Side-chain choices in a minibinder against an abasic site processing protein

The target is an abasic site processing protein from Pseudomonadota, possibly a single domain of it. The site consists mostly of loops, with some helix and strand, and mixes aromatic and aliphatic side chains with lysines and arginines.

Target sequence: MCGRDTLFATWAQVRAFSQPLPVLTPEAEPEPTWNRAPTQRGWAIVAHEDGGEAHEMRWGLLPPWAKDTKLAYSTINARLESVAEKPAFRSAWKQRRALIPSTGYYEWMQLDAKTKQPHFIHLDGAPVMFYAGLWERRSDDADNELLTYSVITRAADQTVETVHDRMPLILPPTVFADWLHGTADEAMEIAQSVPSAPLVFHKVDRAVGNVRNHGPELIEPLVQ

The binder is an 82-residue minibinder that faces the site mainly with helices 1 and 3.

Starting sequence: NSPEELIDELFEFMEDMLEFYSGNKLLAKELKKVYEEFKNIVEGGKLKGYTKEEIAEVFRNLMKKFFDKYEDELLDYYYNIQ

The predicted pose of the binder on its target:
Amino acid sequence: MCGRDTLFATWAQVRAFSQPLPVLTPEAEPEPTWNRAPTQRGWAIVAHEDGGEAHEMRWGLLPPWAKDTKLAYSTINARLESVAEKPAFRSAWKQRRALIPSTGYYEWMQLDAKTKQPHFIHLDGAPVMFYAGLWERRSDDADNELLTYSVITRAADQTVETVHDRMPLILPPTVFADWLHGTADEAMEIAQSVPSAPLVFHKVDRAVGNVRNHGPELIEPLVQ
Amino acid sequence: NSPEELIDELFEFMEDMLEFYSGNKLLAKELKKVYEEFKNIVEGGKLKGYTKEEIAEVFRNLMKKFFDKYEDELLDYYYNIQ
């Protein structure tokens, strides 16, 4: 499960690394985070005219028949292998795909039966990467608009499999326009054919495991 | 889609939740009871003639009881599954 990440990029960096897709962004910078968890807010770039537009959304996609966000606890990720068929995701797969900017994510490597070691995983050579995602627009119990998103996951590639068996589906900017605006069949072709992202990783302090810990020190390499 | 298709979707979602909570014996056991309660309602014919919204409301009410009763355990599990 991919359930912890970071976003400390500026909108200028997000726009620069989404080229050639034009992306409309707010004037205010995204609130930086080094320990984002499900139920918290992230940013999703959705289709807008011939480009994209960034919207703040709750992490945990709310299924069509749900009104209580607690039902979204199990929808923080959508497995690529079944996403087009699953009732919670299939409508969003057809019509509401997203790009989720992230500066990196954490995964816990199982060292033995009792011990896990967190690693920070991030793109080599770029400050921000983009997950394939899905989004939904719903009303909450108070009839307020609620925007929610899910991160699409896949089987880990050779690099990431040493840490964990799942990874986010990371898209290169060359496919962003077709991902947001294409058909569901075109999106599946993209998802199945994208090359492995050039990811690197390092051990970090176990402090990141506590969702109450914050700050840039969380991504610092663990000292030997 | 039809009311019957929604029922199938709700069972599939509950099966996904049972797998998600399988790492916690209490939550898995208590969620399984909700699954069996919904199954008994469906197999007893009590949803026959219900609209999709009426079926969804029955499901939401069953799930709300579970989420409300085990809120602390659910939050602990949710933030500790890494």

All structures and binding outcomes here are computed, and none is measured. Each round makes one mutation in the baseline, meaning the best binder design so far.

1. Problem: What does Met17→Ser do in helix 1? Solution: Predicted binding is about the same, and the baseline stays. Methionine only grazes target Ser74, whereas serine hydrogen bonds to it. Meanwhile binder Phe13 loses its packing against target Pro63, which may offset the new bond.

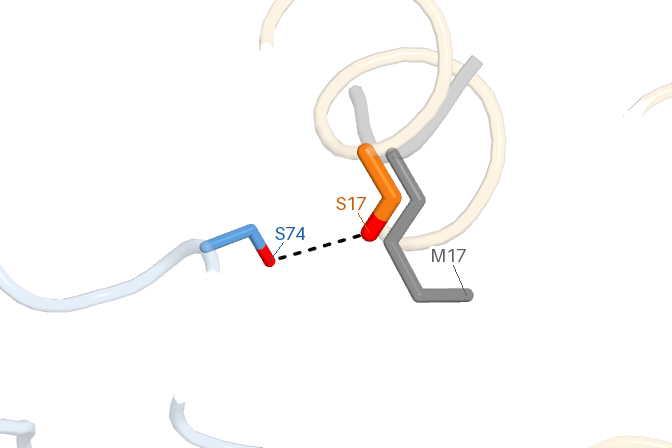
Met17→Ser beside target Ser74, with the old side chain gray, the new one orange and target residues blue. These views use one predicted model apiece and draw its polar contacts as dashes; the text goes by what most predictions agree on, which may be fewer bonds.

2. Problem: How does Glu12→Gln fare in helix 1? Solution: It is about level by the score, so glutamate stays. The neutral amide gives up the salt bridge to target Lys86 but still rests against target Pro87. This suggests that the charge here is dispensable.

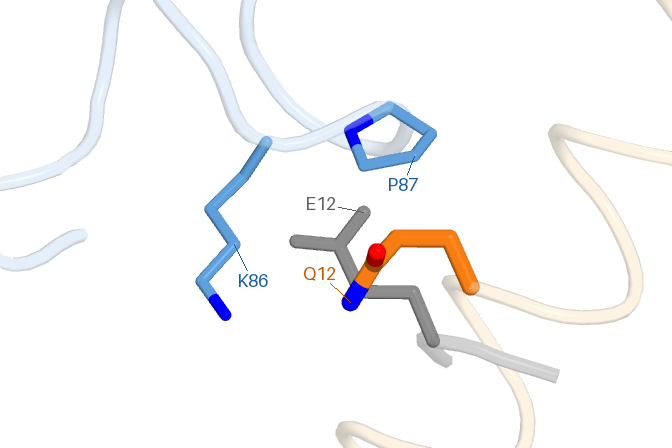
Glu12→Gln with target Lys86 and Pro87.

3. Problem: What follows from Glu71→Ser in helix 3? Solution: Expected binding hardly moves, and the baseline holds. Glutamate pairs with target Lys70, while the short serine finds no lasting partner. Binder Asp68 also pairs with that lysine, which may cushion the loss.

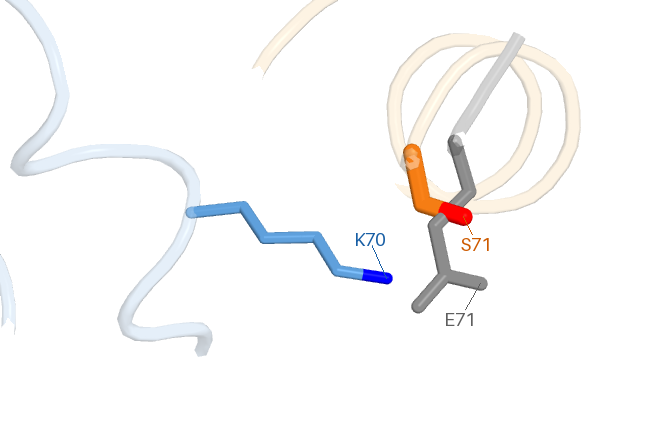
Glu71→Ser with target Lys70.

4. Problem: What happens with Phe59→Ala in helix 3? Solution: The mutation is computed to be neutral and is not kept. Removing the ring ends this position's contact with target Trp65. Binder Met63 now lies against that tryptophan, plausibly replacing some of the hydrophobic cover.

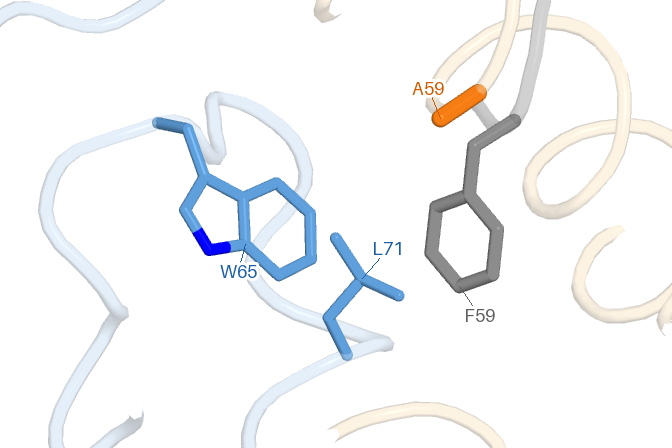
Phe59→Ala with target Trp65 and Leu71.

5. Problem: Where does Tyr21→Ala, in helix 1, leave the design? Solution: It is predicted to bind about as well, and tyrosine stays. The ring only skims target Tyr73, and alanine makes no stable contact, so there is probably little to lose. A few contacts elsewhere also lapse without evident cost.

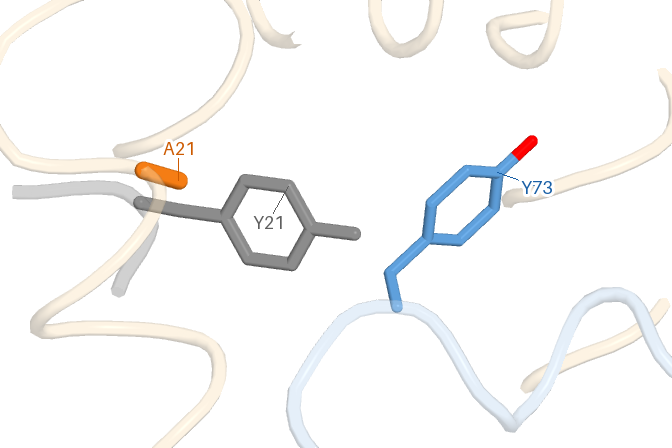
Tyr21→Ala with target Tyr73.

6. Problem: What is the effect of Leu75→Trp in helix 3? Solution: The two designs are comparable by the score, so leucine remains. Leucine brushes target Tyr73, and tryptophan instead brushes target Val211 and Arg212. The larger ring apparently finds nowhere to bury its extra surface.

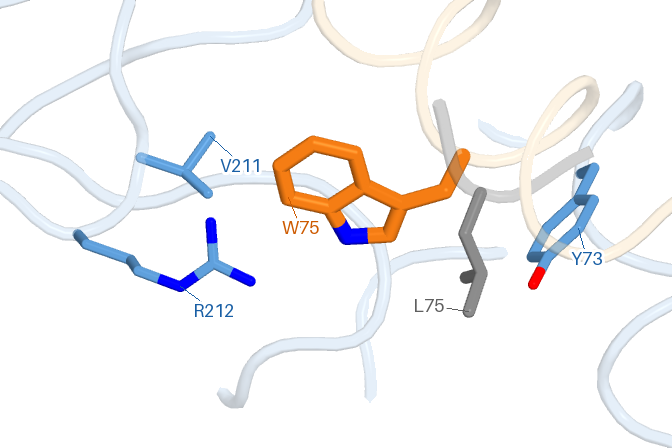
Leu75→Trp with target Tyr73, Val211 and Arg212.

7. Problem: How does the design respond to Glu9→Trp in helix 1? Solution: It is expected to be a far weaker binder, and the baseline stands. Glutamate lies against target Pro87 and forms a salt bridge with target Arg90. The variant cannot be placed reliably on the target, so its contacts are unknown. Lost charge and added bulk are both plausible causes.

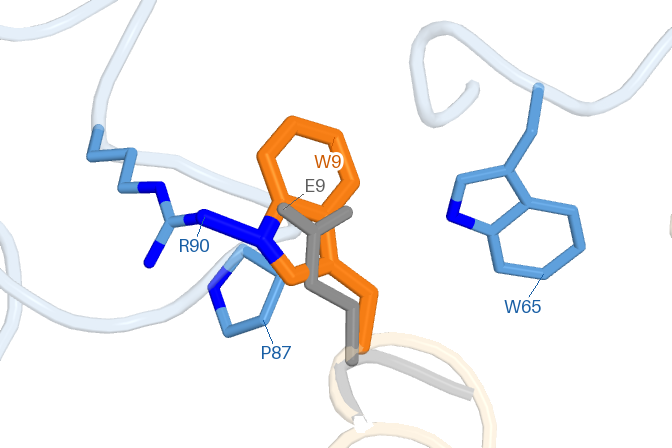
Glu9→Trp with target Trp65, Pro87 and Arg90.

8. Problem: What comes of Phe67→Leu in helix 3? Solution: The variant is predicted to bind far better and becomes the baseline. Leucine keeps the packing against target Lys70 and Leu71 and adds target Asp68. Binder Met17 now settles against target Leu71 as binder Met63 draws back, while binder Tyr78 and Tyr79 lose some contact. The branched side chain may let the helices seat more comfortably, though these contacts hardly explain so large a gain.

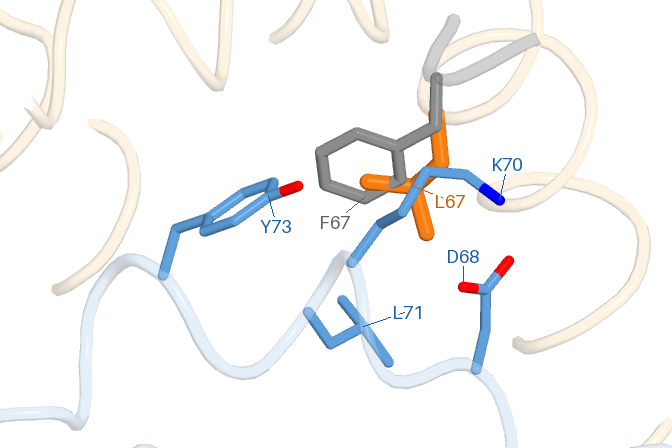
Phe67→Leu with target Asp68, Lys70, Leu71 and Tyr73.

9. Problem: What does Phe20→Thr do in helix 1? Solution: Computed binding is essentially unchanged, and phenylalanine stays. Its ring meets target Met1, Tyr73 and Ser74, whereas threonine scarcely reaches that serine. The binder shifts, bringing its Glu9 against target Trp65 and its Glu12 to target Lys86, and both lose their salt bridges to target Arg90. The new arrangement may compensate for the missing ring.

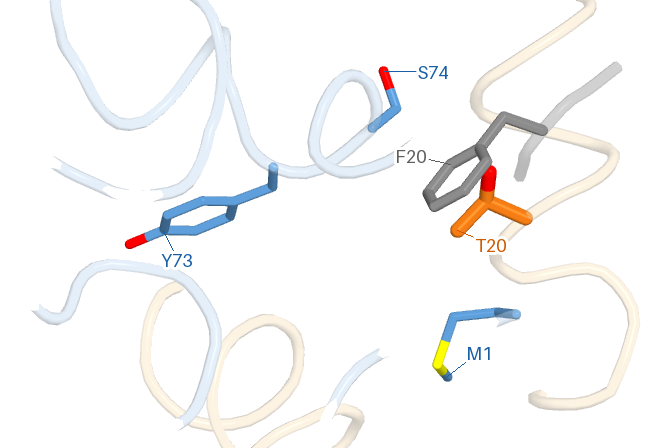
Phe20→Thr with target Met1, Tyr73 and Ser74.

10. Problem: How does Glu12→Trp compare with the baseline? Solution: It is inferior by the score and is dropped. In this baseline, the helix 1 glutamate touches target Pro87 and pairs with target Arg90. Tryptophan spreads across target Glu85, Lys86 and Pro87 but forms no salt bridge. Since neutral glutamine is tolerated in the starting design, bulk may matter more than the lost charge.

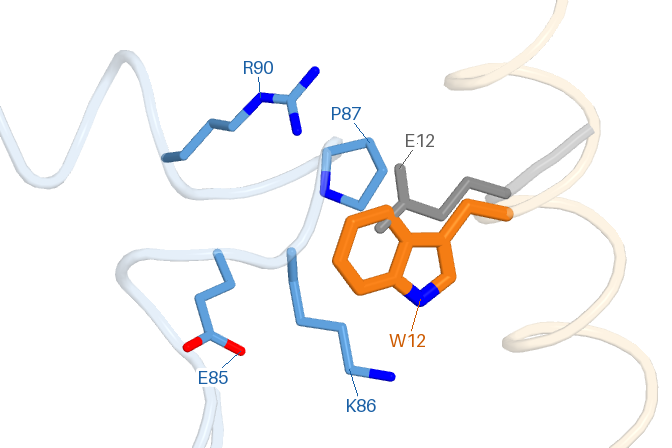
Glu12→Trp with target Glu85, Lys86, Pro87 and Arg90.

11. Problem: What should we expect from Leu10→Val in helix 1? Solution: The variant is predicted to bind worse, so leucine stays. Both side chains sit against target Trp65, and the contacts alone do not explain the difference. Valine is shorter and less suited to helices, so it may cover the ring less well or unsettle the helix.

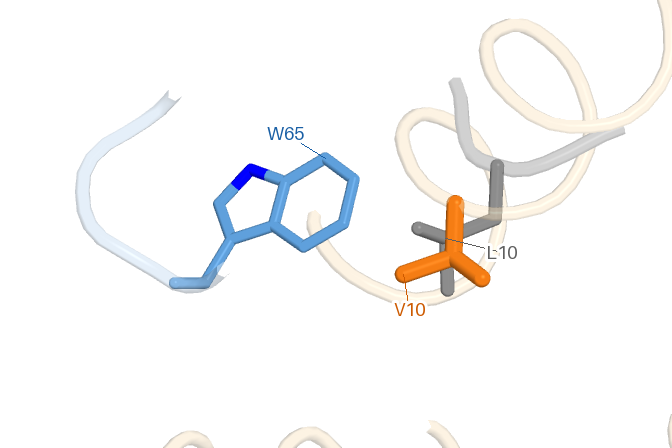
Leu10→Val with target Trp65.

12. Problem: How does Met63→Phe fare in helix 3? Solution: The mutation is computed to be unfavorable and is not kept. Phenylalanine presses against target Leu71, which methionine only grazes, and binder Glu9 loses a hydrogen bond to target Trp65 while other contacts appear. A rigid ring may fit less easily than a flexible chain, but the contacts give no clear cause.

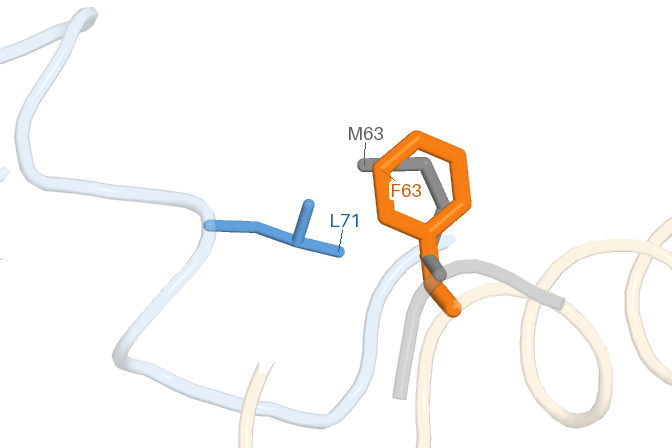
Met63→Phe with target Leu71.

13. Problem: What happens with Glu9→Asp in helix 1? Solution: This design is superior by the score and becomes the baseline. Aspartate keeps the contact with target Pro87 and the salt bridge to target Arg90, though it loses the hydrogen bond to target Trp65. Binder Glu12 switches from target Arg90 to Lys86, and binder Tyr79 gains hydrogen bonds to target Thr39 and the backbone of target Pro38. The shorter acid may help each of the two carboxylates find its own positive partner.

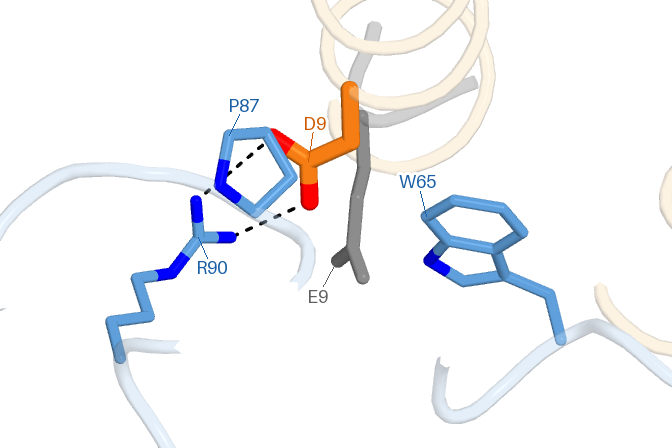
Glu9→Asp with target Trp65, Pro87 and Arg90.

14. Problem: And what of Asp9→Gln at the same position? Solution: We expect a weaker binder, so aspartate stays. Glutamine lies against target Pro87 and Arg90 but cannot form the salt bridge. Taken with the other variants here, this suggests that a compact negative side chain suits the arginine best.

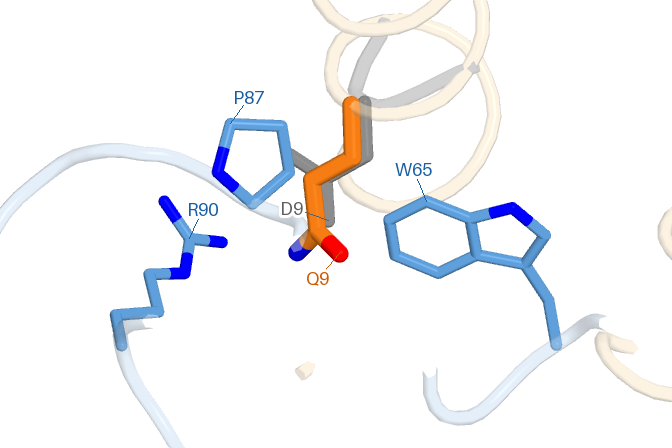
Asp9→Gln with target Trp65, Pro87 and Arg90.

15. Problem: What follows from Leu67→Tyr in helix 3? Solution: Predicted binding is much the same, and leucine remains. Tyrosine keeps target Lys70 and Leu71 as neighbors, trades target Asp68 for Tyr73, and hydrogen bonds to the lysine's backbone. A ring can therefore fit here, and size alone cannot explain round 8. The hydroxyl's hydrogen bond may supply what phenylalanine lacks.

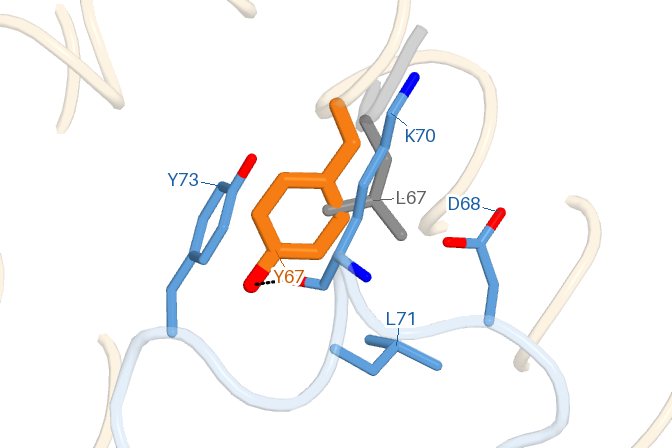
Leu67→Tyr with target Asp68, Lys70, Leu71 and Tyr73.

16. Problem: What is the effect of Tyr78→Leu in helix 3? Solution: The variant is expected to be a stronger binder and becomes the baseline. Leucine retains target Tyr73 and Ile76 and exchanges target Thr39 for Pro38. Binder Tyr79 gains packing against that proline and a hydrogen bond from its own backbone to target Arg4, while binder Phe13 trades target Ala88 for Leu71. A smaller, nonpolar side chain plausibly fits this hydrophobic patch better and lets its neighbor settle in.

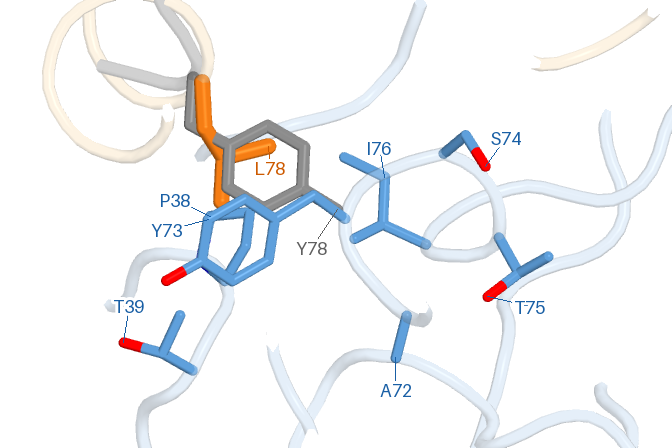
Tyr78→Leu with nearby target residues, including Pro38, Thr39, Tyr73 and Ile76.

The best design overall carries Glu9→Asp/Phe67→Leu/Tyr78→Leu. It is predicted to bind far better than the start, and its interface is modelled with confidence.

Final sequence: NSPEELIDDLFEFMEDMLEFYSGNKLLAKELKKVYEEFKNIVEGGKLKGYTKEEIAEVFRNLMKKFLDKYEDELLDYLYNIQ

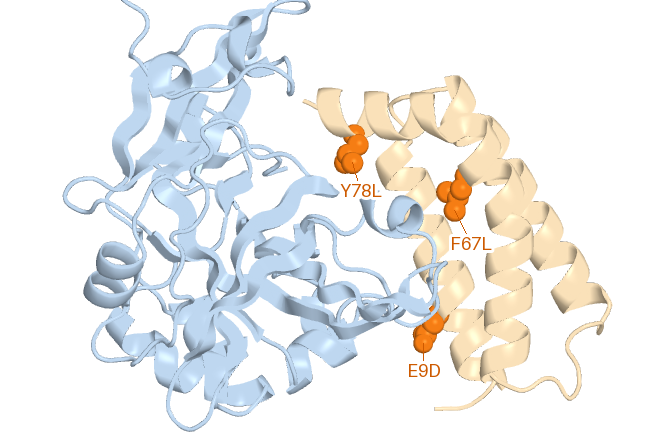
The whole final complex, with the target pale blue, the binder pale orange and the side chains of Glu9→Asp/Phe67→Leu/Tyr78→Leu as orange spheres.

What, then, does this target want from a binder? On helix 1, the predictions favor a short acid at position 9, facing target Arg90, and leucine over valine at position 10, against target Trp65. On helix 3, they favor leucine or tyrosine at position 67, beside target Lys70 and Leu71, and leucine at position 78, on target Pro38, Tyr73 and Ile76. The modelled interface also rests on the ring of binder Phe13, the salt bridge from binder Asp16 to target Lys86, and the hydrogen bonds of binder Tyr79, although no round varies these residues.

Binder positions 17, 20, 21, 59, 71 and 75 each tolerate the one substitution tried, and position 12 accepts glutamate or glutamine. The predictions argue against tryptophan at 9 or 12, a neutral amide at 9, and phenylalanine at 63 or 67, even where a large ring appears to touch more of the target.